# Substitutions in a minibinder against a cAMP-binding domain

The target was a cAMP-binding domain from *Desulfitobacterium chlororespirans*, of the kind found in CRP and in regulatory subunits of cAMP-dependent protein kinases.

Target sequence: MGLIKVGRLKIGLSNEEGENRLMWFLNQGCVISCFRDLFYQEAVATERTEIVFIKKEFFFRFIRSNQDNLDFFLDQLYKKYQYCINILLTEHKSTSKVRVYKLIHQLGKNYGQIQSDQSILVKNFLTRMDMASITGVHRSNIIKYLSELENMAIIKKEKQFIIIKQPQTLEKLINLAD

Starting binder, 68 residues: MLEIEKGDDIEIKAYKDKDNDDPEGDIWYVYIIYKGQTHLFNLWLEKGPNVEKRVYRIAMNAKKRIAQ

Backbone model:
């Protein structure tokens, strides 16, 4: 099992044919799964990342010894479950634009820092190609839809951050299209 | 450890997790290092005489996507 000491990984699911879909992200304190799976996990660093590989026995003893460690691990599993369910329920019903809006909303919810003015600051750790892989939307349309949100002042793009300035308005746009 | 490929821009290595106690299969780690970026794959594969050929094929299929 791998413990992330520093950094961030993007996690994709792959098959034997080499197809890949980017699914979620692991931050400092998270663990790379080593359990039996029907699919293959691909981990790629989005920044400088340090991983310590530990025995499964030591990991389980660690999480059992402290309630905060157990709660953190369970929260990470719940976020992955919620993400998968959300994709399953919405992927075939949503337009390309709505899939991109949902991605931005989800990034804010799961990885954002709420500011004093209620805007949400999100580190810009996804490339436009990563967003295309997650949503199934062509990169040129990713760029277009993000620019449309910025023109509406719903987001602001920065070099290292996306700021969701109007998270409630973004949510309303998503719900109106459903 | 399997050294699947070693070149100027790419290195591919695989090894089996020694801590696995599953009687039906093993966990394999595949590292694909391409232009300084590391891709780490976790694979659960059934035990069998052809498992290393499967690991090789999986690694090569992943290489096609990564190094395109």
């Amino acid at each position: 099992m791998g413990l992330i000491k520093v950094g961030r990984l993007k996690i994709g699911l792959s098959n034997e044919e080499g197809e890949n879909r980017l699914m979620w992200f692991l931050n400092q304190g998270c663990v790379i799964s080593c359990f039996r799976d029907l699919f293959y996990q691909e981990a790629v660093a989005t920044e400088r990342t340090e991983i310590v590989f530990i025995k499964k026995e030591f990991f389980f003893r660690f999480i059992r010894s402290n309630q905060d460690n157990l709660d953190f691990f369970l929260d990470q599993l719940y976020k992955k479950y919620q993400y998968c369910i959300n994709i399953l329920l919405t992927e075939h019903k949503s337009t390309s634009k709505v899939r991109v809006y949902k991605l931005i909303h989800q990034l804010g919810k799961n990885y954002g820092q709420i500011q004093s003015d209620q805007s949400i600051l999100v580190k810009n750790f996804l490339t436009r190609m990563d967003m295309a892989s997650i949503t199934g939307v062509h990169r040129s349309n990713i760029i277009k839809y993000l620019s449309e949100l910025e023109n509406m002042a719903i987001i602001k793009k920065e070099k290292q951050f996306i700021i969701i300035k109007q998270p409630q308005t973004l949510e309303k746009l998503i719900n109106l299209a459903d | 450890m399997l050294e699947i490929e070693k070149g100027d821009d790419i290195e591919i290595k695989a090894y089996k997790d020694k801590d696995n106690d599953d009687p039906e299969g093993d966990i394999w780690y595949v590292y694909i290092i391409y232009k300084g970026q590391t891709h780490l794959f976790n694979l659960w594969l059934e035990k069998g005489p052809n498992v290393e050929k499967r690991v090789y094929r999986i690694a090569m299929n992943a290489k096609k996507r990564i190094a395109q």

The site centered on the target strand running from Y40 to A45. The binder's fourth strand paired with it through backbone hydrogen bonds, while the binder's helix lay against the acidic stretch from target S14 to N20. Target I32, C34, R36 and F53 lay nearby.

All structures and binding outcomes here were predicted from models of the complex, and none was measured. Each candidate carried two binder substitutions and was compared with the current lead, initially the starting design. Only a candidate that ranked better passed its substitutions on.

## N42R and L43K

Two neighbors on the binder's fourth strand became positively charged. N42 had shared a backbone hydrogen bond with target Q41, and L43 had rested against target Y40.

The candidate ranked far worse, and the model could not place it reliably. Long, charged side chains may have been hard to accommodate in the middle of the paired strands.

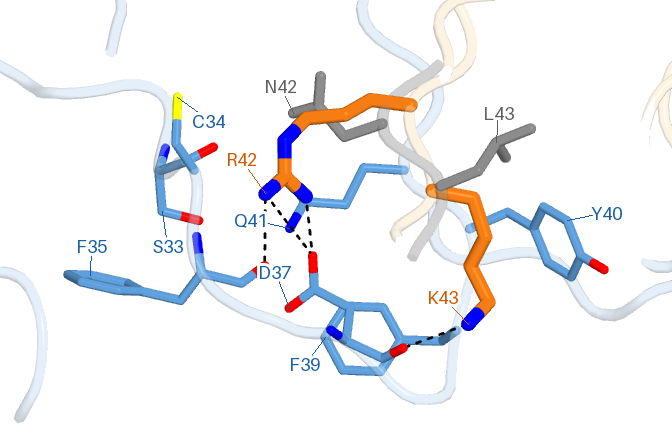
Binder N42R and L43K near target C34, Y40 and Q41, with old side chains in gray, new ones in orange and target residues in blue. Dashes in these pictures mark polar contacts in a single prediction; the discussion ignores those that don't recur across predictions.

## F41L and A62H

Binder F41, which lay against target E42, became leucine. In the helix, A62, which only grazed target G18, became histidine.

The pair was predicted to be harmless but no real help, so the lead stood. L41 kept the contact with E42, while H62 touched G18 and hydrogen-bonded to the backbone of target N15. The added contacts brought no evident gain.

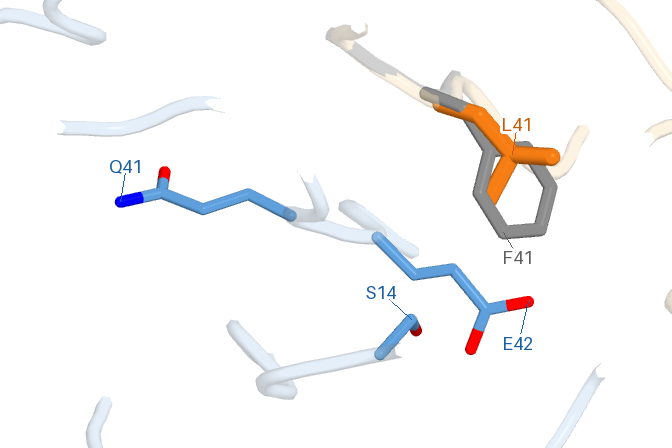
Binder F41L beside target S14, Q41 and E42.

## L45M and N61Y

Methionine replaced binder L45, another neighbor of target Y40. Tyrosine replaced N61, which had touched target E17 and hydrogen-bonded to the backbone of target E16.

Predicted binding was weaker. M45 scarcely reached Y40, and Y61 lay against target E17 and G18 without the hydrogen bond. Either loss could have been responsible.

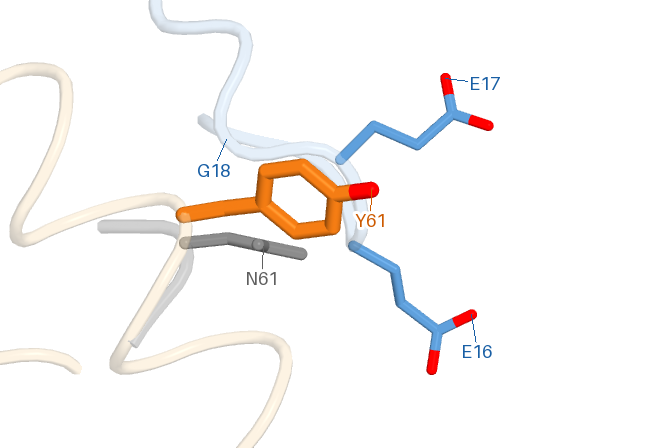
Binder N61Y beside target E16, E17 and G18.

## H39D and W44F

Binder H39 had hydrogen-bonded to target E42 and touched V44, while binder W44 had leaned on target R36. They became aspartate and phenylalanine.

This combination was computed to be highly unfavorable, with no dependable binding arrangement. Aspartate would probably repel E42, and the smaller ring would offer R36 less surface.

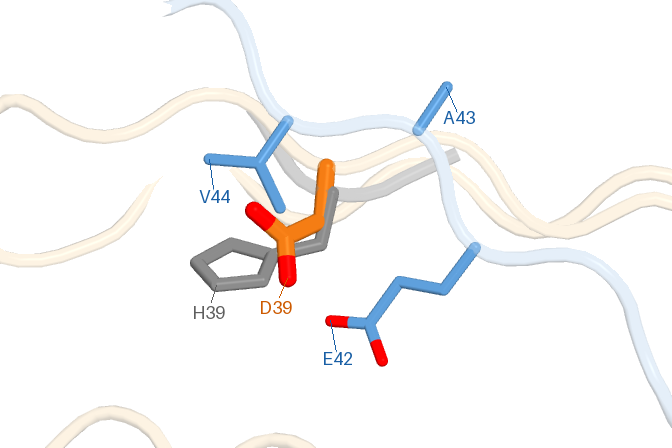
Binder H39D beside target E42, A43 and V44.

## F41I and L43Q

Isoleucine took the place of binder F41, next to target E42, and glutamine that of L43, next to target Y40.

The candidate ranked worse, and its position on the target was uncertain. Both polar replacements for L43 had now appeared in poorer candidates, suggesting that Y40 preferred a nonpolar neighbor, though neither was tested alone.

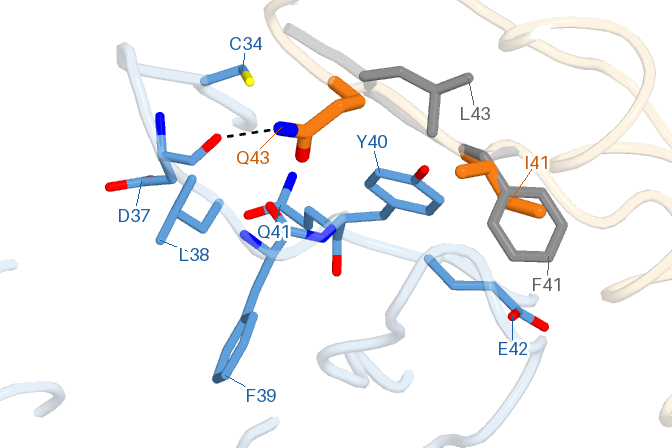
Binder F41I and L43Q near target Y40, Q41 and E42.

## L45R and R65N

Binder L45, against target Y40, became arginine. R65 became asparagine, having previously formed a salt bridge with target E42, touched N20 and hydrogen-bonded to the backbone of G18.

The substitutions were predicted to be very harmful, and no convincing complex emerged. Asparagine lacks arginine's reach and charge, so it was unlikely to span those three partners. A charge at 45 may also have disturbed the packing around Y40.

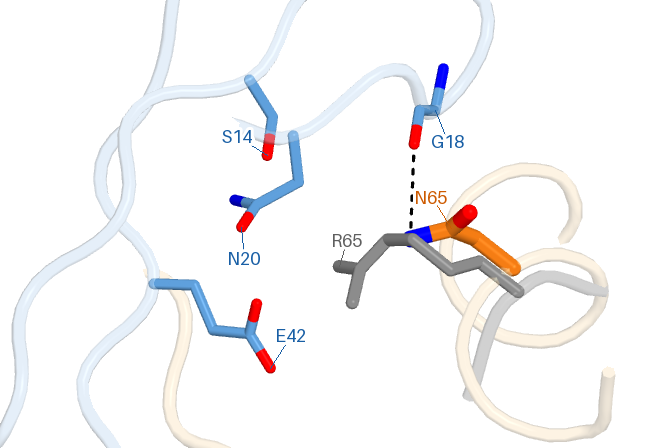
Binder R65N among target S14, G18, N20 and E42.

## N42I and E46Y

Binder N42, whose contact was the backbone bond to target Q41, became isoleucine. E46, which had no consistent target partner, became tyrosine.

Predicted binding was stronger, and this candidate became the current lead. I42 kept the backbone bond and added nonpolar contacts with target I32 and C34, while Y46 found no lasting partner. Elsewhere, binder Y29 met target F53, binder W44 met target C34, and binder R54 hydrogen-bonded to target Y40. Covering a hydrophobic patch was a plausible explanation, although Y46 could have contributed indirectly.

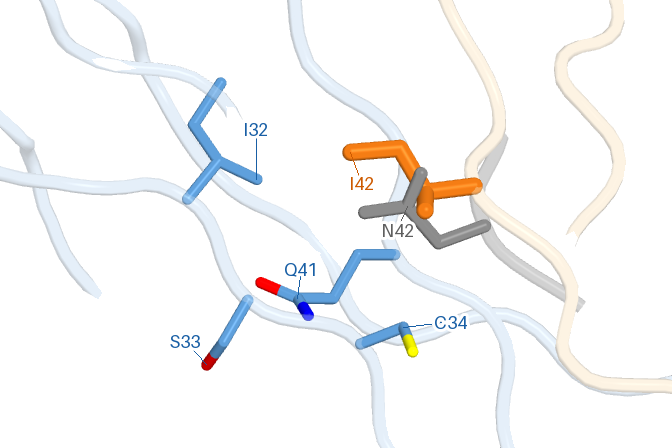
Binder N42I beside target I32, C34 and Q41.

## D22Q and H39Y

In the current lead, binder loop residue D22 formed a salt bridge with target R36, and H39 still hydrogen-bonded to target E42. Glutamine and tyrosine replaced them.

The pair was computed to be unfavorable. Q22 made no regular contact, and Y39 retained only target V44. The new contacts of binder W44 and R54 also disappeared. Giving up two polar interactions probably accounted for the decline.

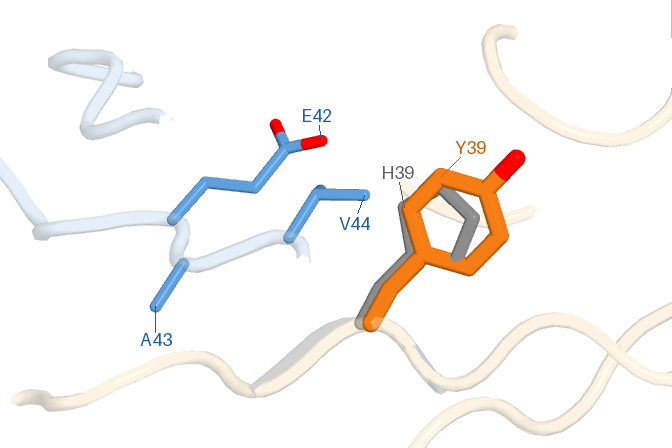
Binder H39Y beside target E42, A43 and V44.

## D22L and F41Y

Leucine replaced binder D22, the salt-bridge partner of target R36. Binder F41, against target E42, gained a hydroxyl group as tyrosine.

Predicted binding was much weaker, and the model settled on no trustworthy placement. Leucine could not preserve the charge pair, but the tyrosine may have shared the blame.

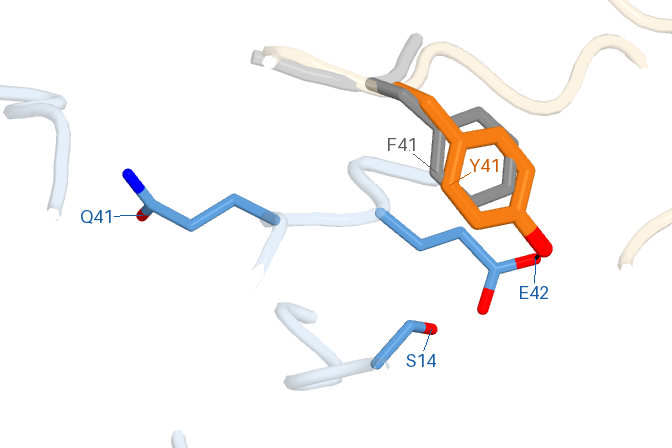
Binder F41Y near target S14, Q41 and E42.

## H39F and I58F

Phenylalanine was placed at two binder positions. H39 had contacted target E42 and V44, and I58, in the helix, had sat against target E16 and Y40.

This candidate ranked far below the current lead. F39 kept V44 but could not hydrogen-bond to E42. F58 added target S14 and N15 to its neighbors, which may have reflected crowding rather than a closer fit.

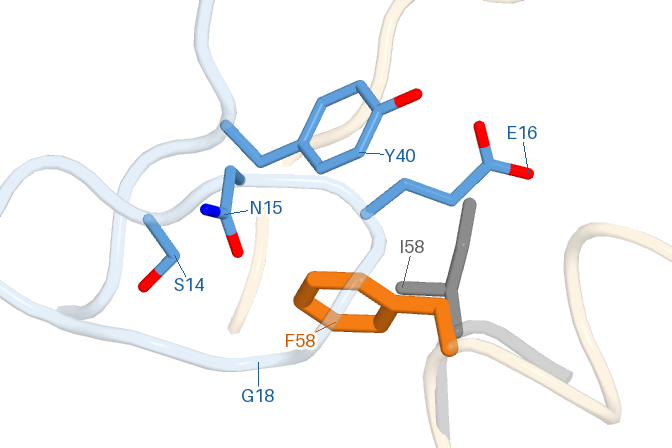
Binder I58F among target S14, N15, E16 and Y40.

## D21N and F41Y

Binder D21, a loop residue with no stable target contact, became asparagine. F41, beside target E42, again became tyrosine.

The result was predicted to be harmful. Y41 gained a hydrogen bond to E42, but binder I42 lost target C34, and N21 remained unengaged. Two poorer candidates now shared F41Y, hinting that the hydroxyl interfered with the strand's fit.

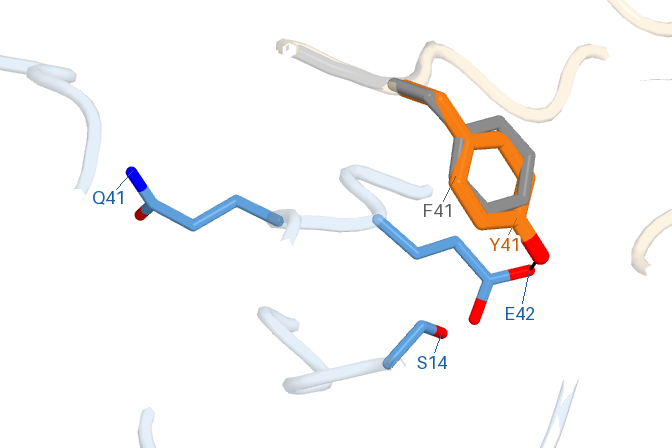
Binder F41Y with target S14, Q41 and E42.

## I42F and A62H

Binder I42, which contacted target I32, C34 and Q41, was enlarged to phenylalanine. A62, barely within reach of target G18, again became histidine.

The candidate ranked better and took over as the current lead. F42 kept the earlier contacts and reached target F53, while H62 touched G18 and bonded to the backbone of target N15. Binder H39 packed against target E42, binder W44 shifted from target C34 to F35, and binder I58 lost target Y40. Fuller coverage of the hydrophobic patch seemed a likely benefit, especially as A62H had earlier been part of a neutral pair, but neither substitution was isolated.

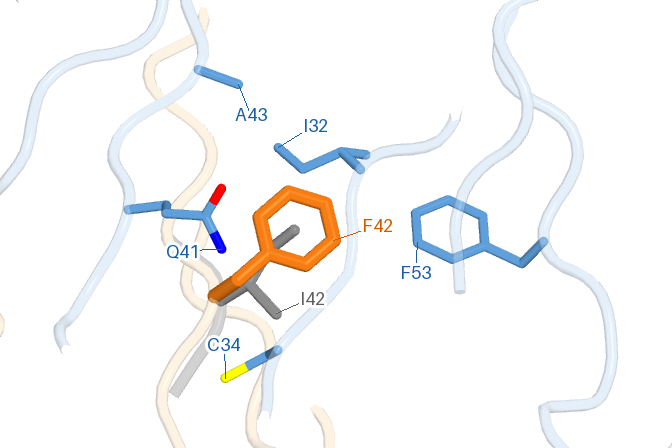
Binder I42F among target I32, C34, Q41 and F53.

## Q37L and H39R

Binder Q37, which touched target V44, became leucine. H39, which also touched V44 and hydrogen-bonded to target E42, became arginine.

Predicted binding was far weaker. Yet both residues still touched V44, R39 formed a salt bridge with E42, and binder Y46 and H62 picked up target D37 and S14, respectively. The contacts did not explain this outcome.

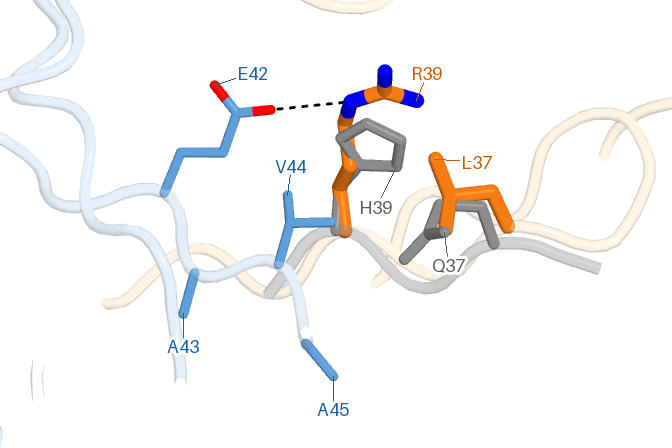
Binder H39R and Q37L near target E42, V44 and A45.

## I27Y and H39K

Tyrosine replaced I27, on the binder's third strand against target C34. Lysine replaced H39, the hydrogen-bond partner of target E42.

These substitutions were computed to be strongly unfavorable. Y27 only brushed target C34, F35, R36 and K56, and binder W44 lost F35. K39 touched target E42 and V44 without the hydrogen bond. Taken with the arginine result, this suggested that a positive charge could not stand in for histidine's compact shape.

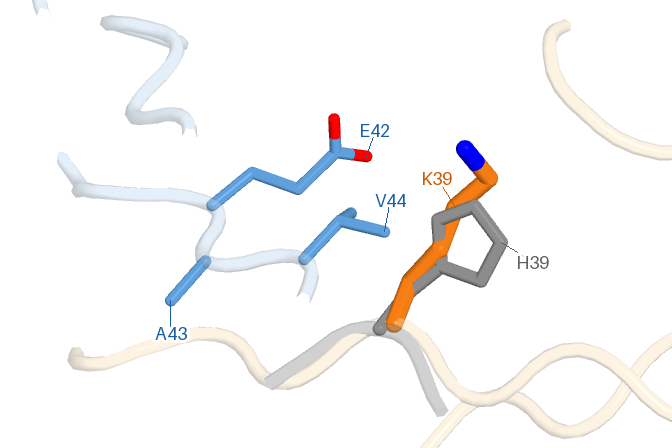
Binder H39K beside target E42, A43 and V44.

## E24L and F41L

Two binder residues became leucine. E24, in a loop, had formed a salt bridge with target R36, and F41 had rested on target E42.

The pair was predicted to be helpful, making this the current lead. L24 packed against R36, and L41 kept E42. Binder I58 regained target Y40, while H62 exchanged its bond to target N15 for packing and a hydrogen bond with S14. The smaller residue at 41 may have let the helix settle, or L24 may have suited the nonpolar part of the arginine side chain.

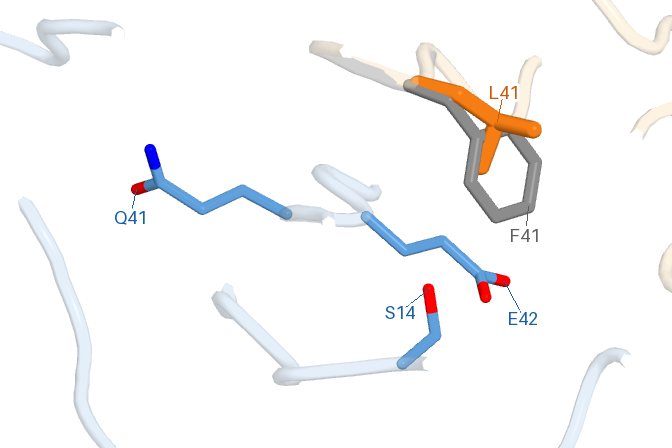
Binder F41L near target S14, Q41 and E42.

## L40D and F42W

Binder L40, whose backbone bonded to target A43, became aspartate. F42, which lay on target I32, C34 and F53 and bonded to Q41, became tryptophan.

The candidate ranked much worse, and its docking was unresolved. Aspartate is a poor strand former and would put a charge near the hydrophobic patch, while tryptophan may have been too large for it.

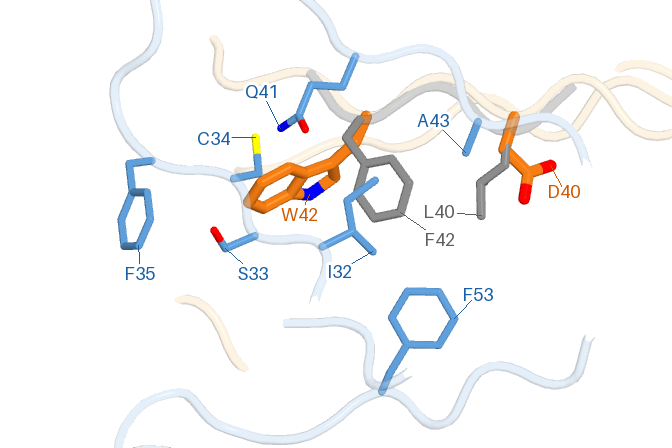
Binder F42W and L40D, overlaid on the earlier design's pose, near target I32, C34, A43 and F53.

## I58F and H62A

Binder I58, against target E16 and Y40, became phenylalanine. H62, which touched target G18 and hydrogen-bonded to S14, reverted to alanine.

Predicted binding weakened greatly. F58 added target N15 and binder R57 packed against target E16, but A62 held no steady contact. Losing the histidine may have mattered, and both candidates with I58F had fared badly, consistent with limited room there.

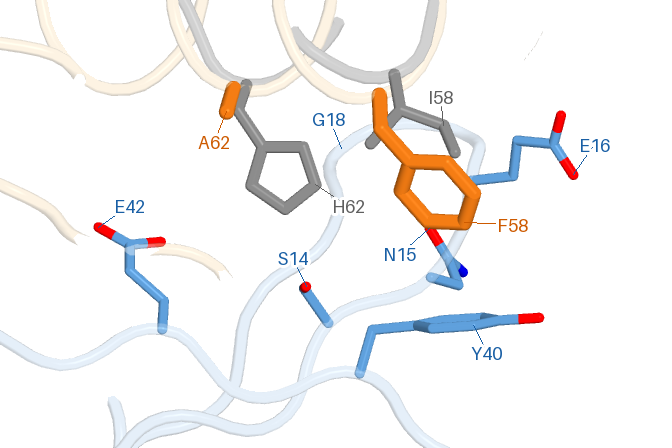
Binder I58F and H62A near target S14, N15, E16, G18 and Y40.

## The resulting design

The best design carried E24L, F41L, N42F, E46Y and A62H. It ranked far better than the start, and its interface was predicted with confidence.

Final binder: MLEIEKGDDIEIKAYKDKDNDDPLGDIWYVYIIYKGQTHLLFLWLYKGPNVEKRVYRIAMNHKKRIAQ

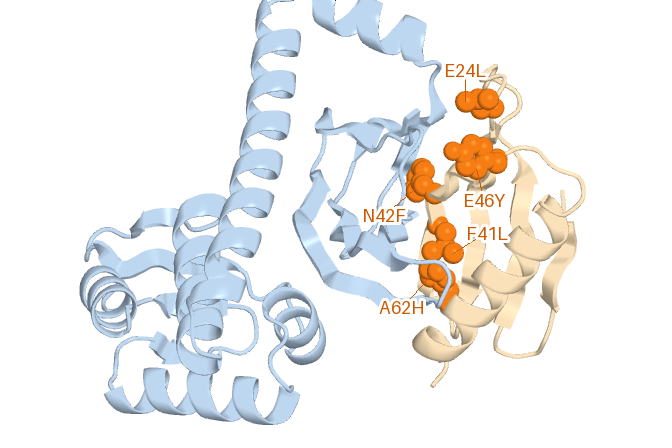
The whole final complex, with the target pale blue, the binder pale orange and side chains that differ from the start as orange spheres.

## What this target wants from a binder

The predictions favored a binder strand paired through positions 40 and 42 with the backbone of target A43 and Q41. Its side chains were best kept largely nonpolar: phenylalanine at 42 over target I32, C34 and F53, leucines at 40 and 41, and leucines at 43 and 45 against target Y40. Binder I27 covered target C34, while binder W44 and L24 packed on target R36 alongside the salt bridge from binder D22.

Near the target's acidic residues, the models preferred particular polar partners. Binder H39 and R65 engaged target E42, and every candidate that replaced either ranked worse. On the helix, R54, R57 and N61 met target E16, with a modestly sized isoleucine at 58 and a histidine at 62 reaching target S14.

The predictions argued against new charges along the pairing strand, removal of D22, tyrosine at 41, phenylalanine at 58 and possibly tryptophan at 42. Because substitutions came in pairs, these preferences remained inferences, and an extra hydrogen bond or salt bridge did not guarantee stronger predicted binding.